# Side-chain replacements in a minibinder for a nematode SRR1-like protein

A lone tryptophan sits among helical leucines and aromatic residues at the site addressed here on the SRR1-like domain-containing protein of Meloidogyne incognita. The target sequence may represent a single domain of that protein.

Target sequence: MAARRFGLHLVFSKLEEALNSHNLPIIRVFGIGPISTSQDSLWQLALLLYIKEYFGVEIVTSQDPLTSEIEEEFLRSCGIQVLPPDDLLSTPPTFPNDFTLLYMIHCTQDMYENILSTYSSKENVCLQRIILIGNDPVQLSSATNNFNLQCPNIMSFTALSTIIPLPYFEPKENSFHGTSICFIEENDEN

Starting minibinder, 92 residues: MREEAFEKLEEKLEELKAEILEDFDEDGDDARKIYKKARKYFKENGLSIADLIFVFAAVADDDDDDDDDDSSRRRELAKELVRLLQRDISRE

Co-folded model of the target and the binder:
């Protein structure tokens, strides 16, 4: 339990730093996995729900092709909206300074690129209001040939981002291996 | 202060985890009996669903001796407790 206390405190502290007093009305979850059978998925759900509680997040959506109908009903009972796994464009409306947390632990490179691309093309410069909890982009780039040609949106977001390894929140480090918090720091003047 | 509330919560979660393991390992209670006691403790102490999920996950990863050979039974308990929670809160 001591690791839980320190890990959660650090996670909350880093997310507060990323938010810089702005609101977090939305979490979009991708790839949570089979909660009923995977310990990693269960740990990831626990952290998700703690973040939801701490920041008072009104809208939490989840989409994953591996989640069963029974698991989807459980997520709904936790206050999470379940979306079709291939619906990348349905984004809840936000005010211009509101943040969206992309909670994408152990997702594929293509999923990161596809989701980030939806924020790069919006008129209100949405990337500056994105916090990504997901695979460390430095690790991703070193594992893939021609990464900058295949993943231009990951590269663009990463180049602007502060990248912080996710603090340990569980007794063992398996469920969050290679996971980081990525966000673009707000400039003082702008 | 927020820090004091956090420490109090940690003590409650440690107590719940320890009671689950005692009931399972020493008393031989089944998952339904353990779940009912955990849910009563949850209600009496104002714990959140996240707290309950965390404790159930932690049952599988108890690291007192951290011997992977013993963890199989505890992982199955954790899964069954989650299934019971799923059924219970879906009815609400």
């Amino acid at each position: 339990m001591a690791a839980r206390r320190f890990g959660l405190h650090l996670v909350f502290s880093k997310l507060e730093e990323a938010l810089n007093s702005h609101n977090l009305p939305i979490i979009r979850v991708f790839g949570i996995g089979p909660i009923s059978t995977s310990q990693d998925s269960l740990w990831q759900l626990a952290l998700l729900l703690y973040i939801k509680e701490y920041f008072g997040v009104e809208i939490v959506t989840s989409q994953d092709p591996l989640t069963s109908e029974i698991e989807e009903e459980f997520l709904r009972s936790c206050g999470i909206q379940v979306l079709p796994p291939d619906d990348l464009l349905s984004t809840p409306p936000t005010f211009p300074n509101d943040f969206t947390l992309l909670y994408m632990i152990h997702c594929t490179q293509d999923m990161y690129e596809n989701i980030l691309s939806t924020y790069s093309s919006k008129e209100n410069v949405c990337l500056q209001r994105i916090i990504l909890i997901g695979n460390d982009p430095v690790q991703l780039s070193s594992a893939t040939n021609n990464f900058n040609l295949q993943c231009p949106n990951i590269m663009s977001f990463t180049a602007l981002s502060t990248i912080i390894p996710l603090p340990y929140f569980e007794p063992k480090e398996n469920s969050f291996h290679g996971t980081s918090i990525c966000f673009i720091e707000e400039n003082d003047e702008n | 202060m927020r820090e004091e509330a956090f420490e109090k919560l940690e003590e409650k979660l440690e107590e719940l985890k320890a009671e689950i393991l005692e009931d399972f390992d020493e008393d031989g209670d089944d998952a339904r009996k353990i779940y009912k006691k955990a849910r009563k403790y949850f209600k009496e102490n104002g714990l959140s669903i996240a707290d309950l999920i965390f404790v159930f996950a932690a049952v599988a990863d108890d690291d007192d001796d951290d011997d992977d050979d013993d963890s199989s039974r505890r992982r199955e308990l954790a899964k069954e407790l989650v299934r019971l929670l799923q059924r219970d809160i879906s009815r609400e």

All structures and binding effects are computational predictions, not measurements. Each variant is made from, and compared with, the best design so far, called the current lead.

## 1. Phe54→Leu and Asp61→Asn

Both replacements fall in binder helix 3. Phe54 lies against target Met1, Arg4, Trp43, Tyr50 and Phe169, while Asp61 hydrogen-bonds to target Trp43 near the like-charged Glu170. The variant underperforms the starting design in silico. The binder shifts, Leu54 reaches only target Phe6 and Tyr50, and Asn61 makes a backbone hydrogen bond with target Arg5. Both positions lose Trp43, a plausible cost that cannot be assigned to either replacement alone.

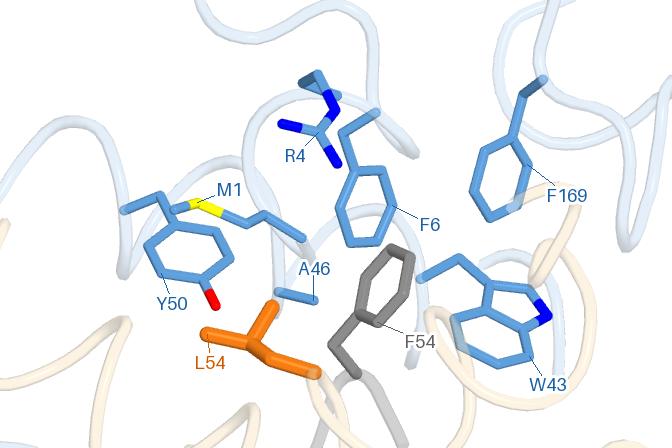
Phe54→Leu, with the old side chain gray, the new one orange, and target residues including Phe6, Trp43, Tyr50 and Phe169 blue. Throughout, dashed lines are the polar contacts of just the one model drawn; the text goes by what most predictions agree on, which may be fewer bonds.

## 2. Asp51→Ser

Binder Asp51, in helix 3, forms a salt bridge with target Arg4 and a hydrogen bond to Tyr50. Serine here is expected to hurt. It still touches Tyr50, but both polar bonds disappear and the binder shifts. A short, neutral side chain probably cannot stand in for the carboxylate.

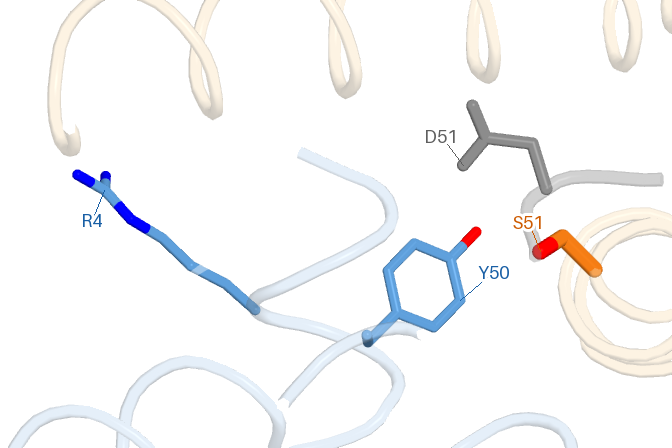
Asp51→Ser beside target Arg4 and Tyr50.

## 3. Asp70→Ser

Asp70, in binder helix 4, has no lasting contact with the target. Predicted binding is essentially unchanged by its replacement. Serine finds no partner either, suggesting that this charge matters little to the interface. The starting design remains the current lead.

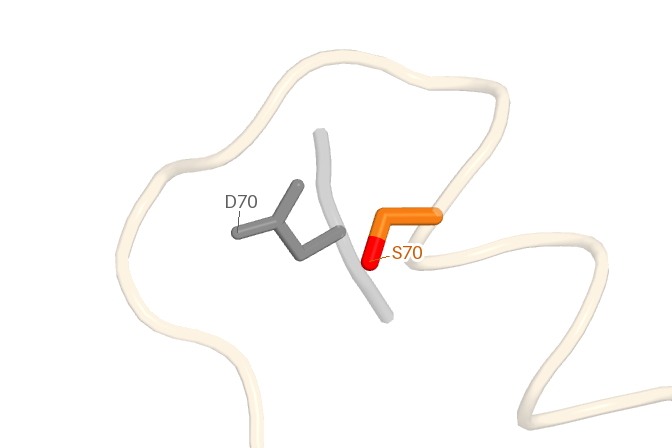
Asp70→Ser, with no target residue near enough to be drawn.

## 4. Leu13→Arg and Ala57→Leu

Leu13 in binder helix 1 rests on target Met1 and Arg4. Ala57 in helix 3 sits against target Leu42 and Trp43 and makes a backbone hydrogen bond with Gln39. Together, the replacements underperform in silico. Arg13 merely grazes target Leu8 and Tyr50, and Leu57 keeps only Trp43 as the binder moves. Leucine may be too bulky where the helix approaches closely, although the arginine could also contribute.

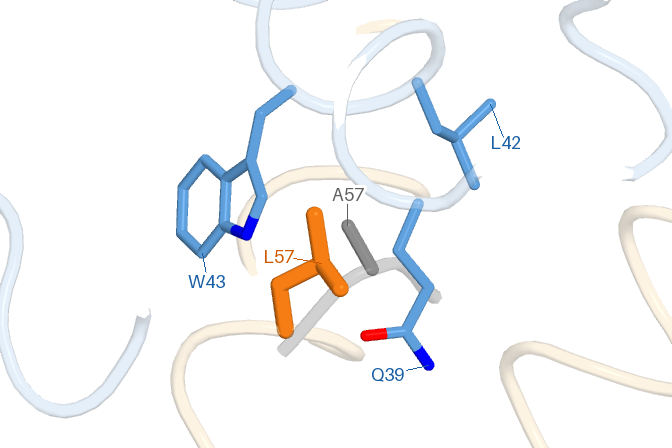
Ala57→Leu with target Gln39, Leu42 and Trp43.

## 5. Ser48→His and Ser90→Glu

Binder loop residue Ser48 lightly touches target Glu53, and Ser90 in helix 4 brushes target Glu73, Phe74 and Ser77. This pair is expected to hurt badly. In the shifted complex, His48 has no stable partner and Glu90 only skims Glu73. Repulsion between the two glutamates is one possible cause, but the histidine's share is unknown.

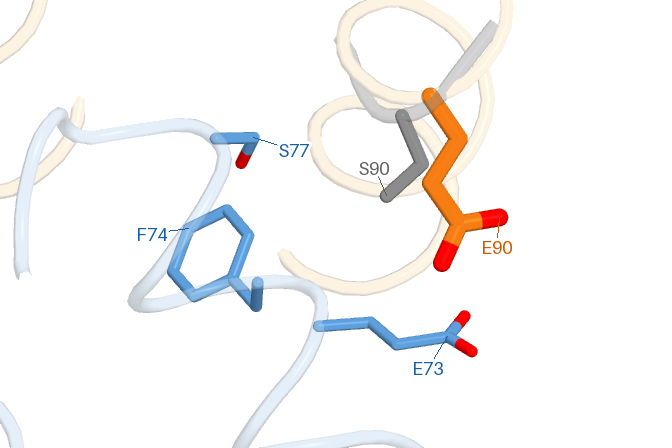
Ser90→Glu near target Glu73, Phe74 and Ser77.

## 6. Asp61→Leu and Lys79→Glu

Binder Asp61 bonds to target Trp43 close to Glu170, and Lys79 in helix 4 leans on target Thr37. In silico, the variant underperforms. Leu61 settles against target Glu170 and Pro171, Glu79 hardly reaches target Gln39, and the binder is displaced. Any relief of charge repulsion at position 61 seems outweighed by the contacts lost at the two sites.

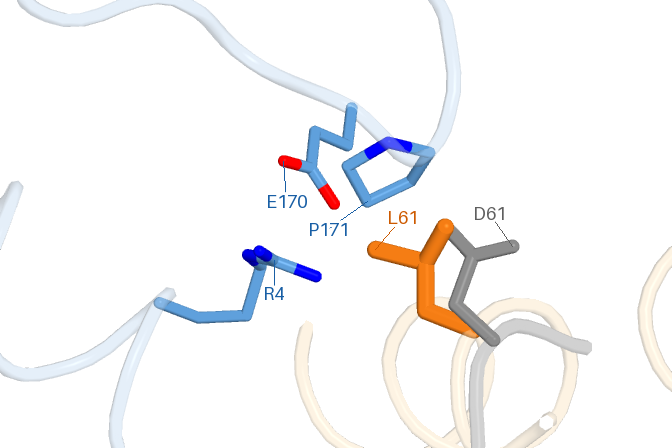
Asp61→Leu with target Arg4, Glu170 and Pro171, the old binder overlaid on the new pose.

## 7. Phe6→Arg, Asp61→Ser, Val82→Ala and Leu85→Met

Binder Phe6 in helix 1 contacts target Arg5 and Leu8, and Asp61 bonds to Trp43. In helix 4, Val82 and Leu85 cover target Leu42 and Phe74, respectively. The combination is expected to hurt. As the binder shifts, Arg6 and Met85 disengage, Ser61 meets target Arg5, and Ala82 meets Trp43. Poorer nonpolar coverage and the missing hydrogen bond may both play a part.

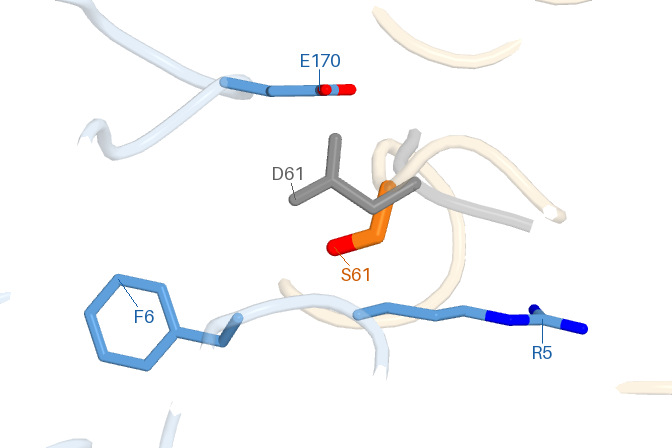
Asp61→Ser with target Arg5, Phe6 and Glu170, the old binder superposed on the new pose.

## 8. Glu14→Asn, Ala50→Glu, Asp51→Ser and Phe54→Leu

Glu14 in binder helix 1 touches target Met1. In helix 3, Ala50, Asp51 and Phe54 all engage target Tyr50, with Ala50 also against Leu49. This variant underperforms severely in silico. The binder cannot be placed reliably, so no new contacts can be described. Asp51→Ser is already unfavorable alone, and adding a charge beside a target leucine while removing an aromatic ring may compound the damage.

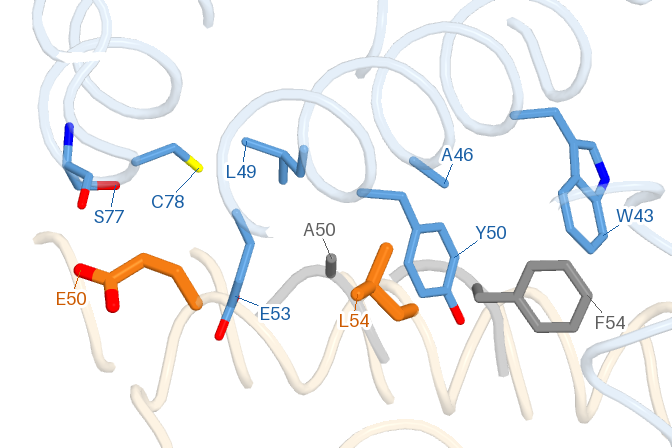
Phe54→Leu and Ala50→Glu among target residues including Trp43, Leu49, Tyr50 and Glu53.

## 9. Ile49→Glu

Ile49, in binder helix 3, makes only glancing contact with target Cys78. Glutamate is expected to hurt greatly. It finds no steady partner, and binder Phe54 loses target Phe169. These contacts hardly explain so large an effect, which may reflect the cost of placing an unpaired charge in nonpolar surroundings.

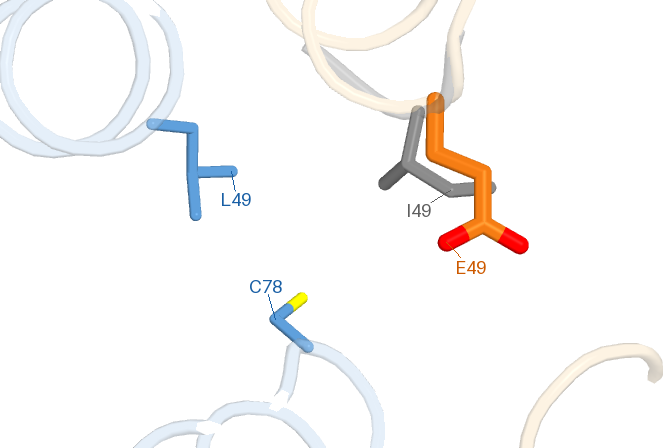
Ile49→Glu next to target Leu49 and Cys78.

## 10. Glu7→Ile, Leu13→Ala, Ala57→Val and Asp61→Phe

In binder helix 1, Glu7 touches target Arg5, and Leu13 touches Met1 and Arg4. Binder Ala57 and Asp61 both lie against target Trp43. The variant underperforms by a wide margin in silico. Ile7 and Ala13 make little or no contact, Val57 meets target Trp43 and Tyr50, and Phe61 meets Arg5, Phe169 and Pro171. Binder Phe54 loses Trp43, so the added bulk may push helix 3 out of place.

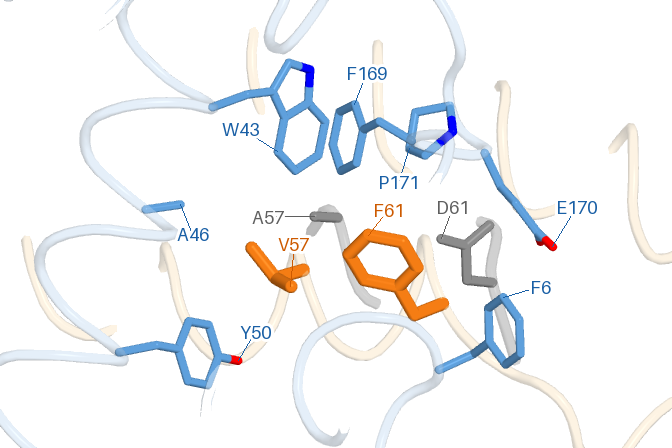
Asp61→Phe and Ala57→Val with target Trp43, Tyr50, Phe169 and Pro171, the old binder overlaid on the new pose.

## 11. Phe6→Glu, Glu10→Tyr, Leu13→Ser and Ile53→Met

Binder Phe6, Glu10 and Leu13 contact the target's N-terminal segment, while Ile53 in helix 3 nestles among target Leu42, Leu45, Ala46 and Phe74. The variant roughly ties the current lead in silico and is not kept. The binder docks differently, with the three helix 1 positions almost disengaged and Met53 against target Leu42, Trp43 and Ala46. Those helix 1 contacts appear dispensable, though compensation by the methionine cannot be excluded.

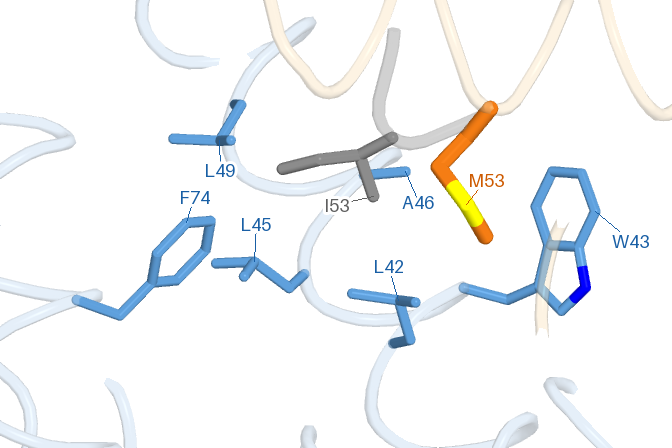
Ile53→Met among target residues including Leu42, Trp43, Ala46 and Phe74.

## 12. Phe6→Val, Leu13→Met, Lys17→Glu and Val55→Tyr

Binder Phe6 contacts target Arg5 and Leu8. Leu13 and Lys17 in helix 1 rest on target Met1, which Val55 in helix 3 just reaches. These replacements are expected to hurt substantially. Val6 disengages, Met13 meets Arg5, and Glu17 and Tyr55 stay near Met1. The binder shifts, parting Phe54 from target Trp43 and breaking the Ala57 backbone bond with target Gln39. Given the tolerance of helix 1 in variant 11, disturbance of helix 3 seems the likelier cause.

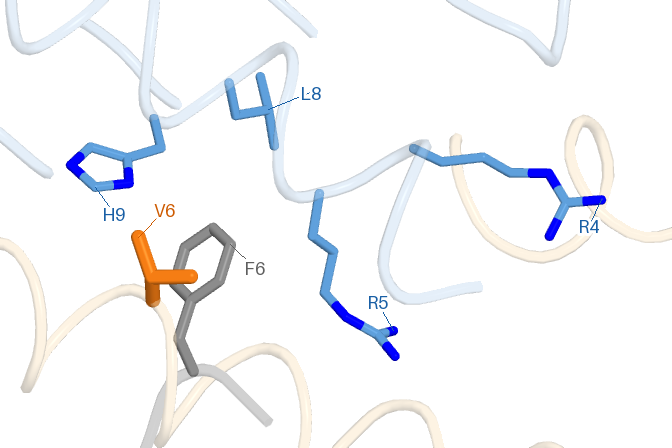
Phe6→Val with target Arg4, Arg5, Leu8 and His9.

## 13. Ala58→Leu and Ser90→Ile

Ala58 in binder helix 3 scarcely reaches target Met1 and Trp43, and Ser90 only brushes target Glu73, Phe74 and Ser77. The variant outperforms the starting design in silico and becomes the current lead. Leu58 rests on target Trp43 and Pro171, and Ile90 on Glu73 and Phe74. Each larger nonpolar side chain probably fills space beside an aromatic ring, although their contributions cannot be separated.

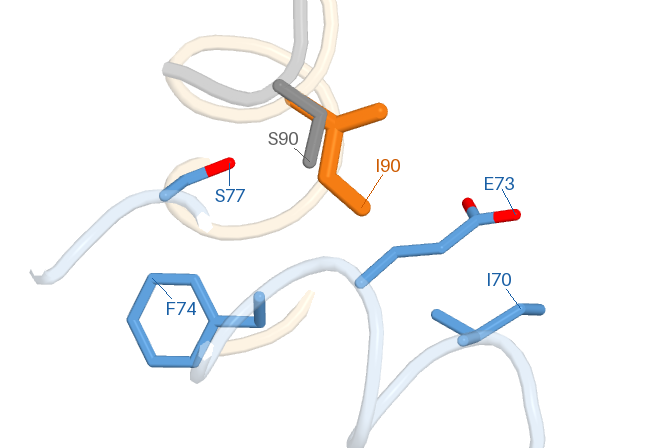
Ser90→Ile with target Ile70, Glu73, Phe74 and Ser77.

## 14. Gln86→Met

In the current lead, Gln86 of helix 4 hydrogen-bonds to target Ser36 and lies against Phe74. Methionine is expected to help, and it is carried forward. Met86 contacts target Ser36, Ile70, Glu71 and Phe74. Its flexible, nonpolar side chain apparently buries enough of this patch to repay the lost hydrogen bond.

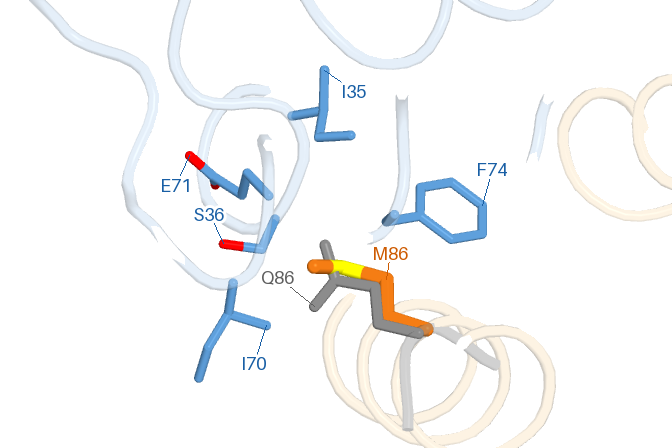
Gln86→Met with target Ile35, Ser36, Ile70, Glu71 and Phe74.

## 15. Arg2→Ser

Arg2, in the binder's opening loop, now forms a salt bridge with target Glu16 and a hydrogen bond to Tyr54. The replacement is neutral in silico and is not retained. Ser2 loses both bonds, while binder Asp61 regains its hydrogen bond to target Trp43. Polar bonds at a chain end may contribute little because water competes for them.

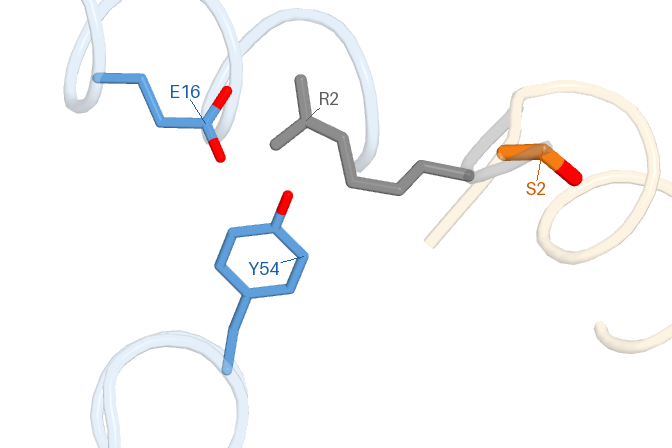
Arg2→Ser near target Glu16 and Tyr54.

## 16. Val82→Thr

Binder Val82 lies against target Leu42. Threonine is expected to make little difference, so valine stays. Thr82 only grazes target Ile35 and Leu42, and binder Leu85 loses target Phe74. Threonine's similar branched shape may explain why it is tolerated despite the looser contact.

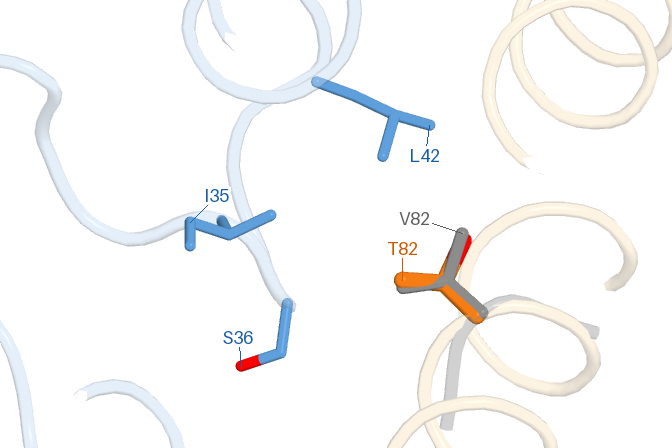
Val82→Thr with target Ile35, Ser36 and Leu42.

## 17. Phe6→Pro

Binder Phe6 now sits against target His9, Phe12 and Tyr54. The proline variant performs on a par with the current lead in silico and is set aside. Binder Pro6 and Glu10 meet target Arg5, while Glu10, Glu14 and Phe54 lose the target's own Phe6. Proline often disrupts helices, but it may be tolerated this near the start of helix 1, whose contacts seem to rearrange readily.

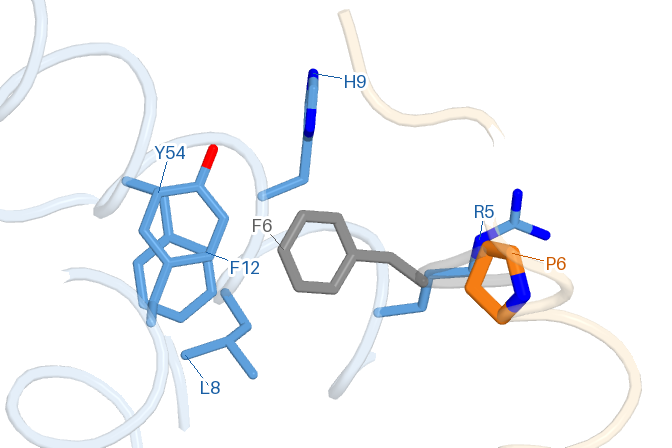
Phe6→Pro with target Arg5, Leu8, His9, Phe12 and Tyr54.

## 18. Phe42→Met, Ser48→Asn, Ile53→Val and Arg87→Lys

Binder Phe42 in helix 2 and Arg87 in helix 4 have no persistent target contacts. Ser48 now hydrogen-bonds to target Glu53, and Ile53 contacts target Leu42, Leu45, Ala46 and Phe74. In silico, the variant outperforms the current lead, and all four replacements are kept. Asn48 preserves the Glu53 bond, Val53 trades target Phe74 for Leu49, and Met42 and Lys87 remain off the interface. Binder Phe54 gains target Leu8, and Asp61 bonds to Trp43 again. The smaller valine may seat helix 3 better, but no variant isolates it.

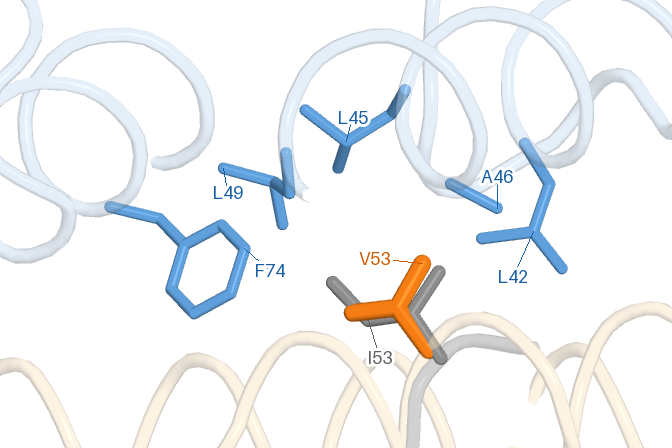
Ile53→Val among target Leu42, Leu45, Ala46, Leu49 and Phe74.

## The final design

Variant 18 is the best design overall, far outperforming the start in silico with a confidently modelled interface. It carries Phe42→Met, Ser48→Asn, Ile53→Val, Ala58→Leu, Gln86→Met, Arg87→Lys and Ser90→Ile.

Final sequence: MREEAFEKLEEKLEELKAEILEDFDEDGDDARKIYKKARKYMKENGLNIADLVFVFALVADDDDDDDDDDSSRRRELAKELVRLLMKDIIRE

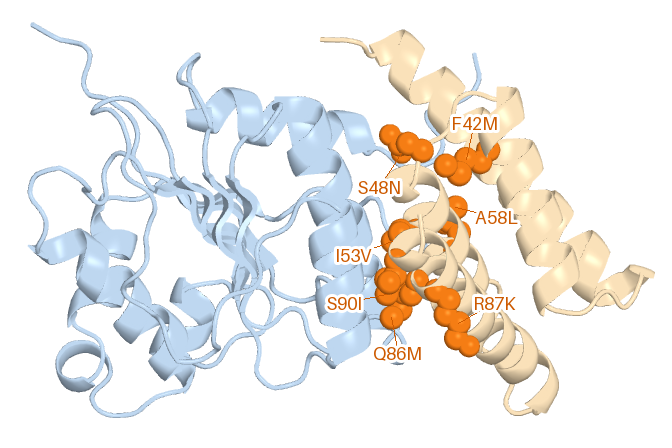
The final complex, with the target pale blue, the binder pale orange, and side chains that differ from the start as orange spheres.

## What this target wants from a binder

The predictions favor a closely fitted, largely nonpolar helix 3 over target Leu42, Trp43, Ala46, Leu49 and Tyr50. On the binder, that means small residues at 50 and 57, a branched aliphatic at 53, an aromatic ring at 54 and leucine at 58. Helix 4 covers a second patch around target Phe74 with nonpolar side chains at 85, 86, 89 and 90. Of the retained replacements, only Gln86→Met is shown to improve predicted binding by itself.

Polar side chains border these patches. Binder Asp51 bonds to target Tyr50, Asn48 to Glu53, and Asp61 to Gln39 and Trp43, while binder Asp65 pairs with target Lys172. The predictions favor keeping Asp51 and probably Asp61, whose replacements all come in poorer variants but never alone. Binder positions 2, 6, 70 and 82 each tolerate the single replacement tried.

The clearest things to avoid are glutamate at binder position 49 and serine at 51. With less certainty, because the evidence comes from combined replacements, the predictions also disfavor acidic residues at 50 and 90, extra bulk at 57, and loss of the ring at 54.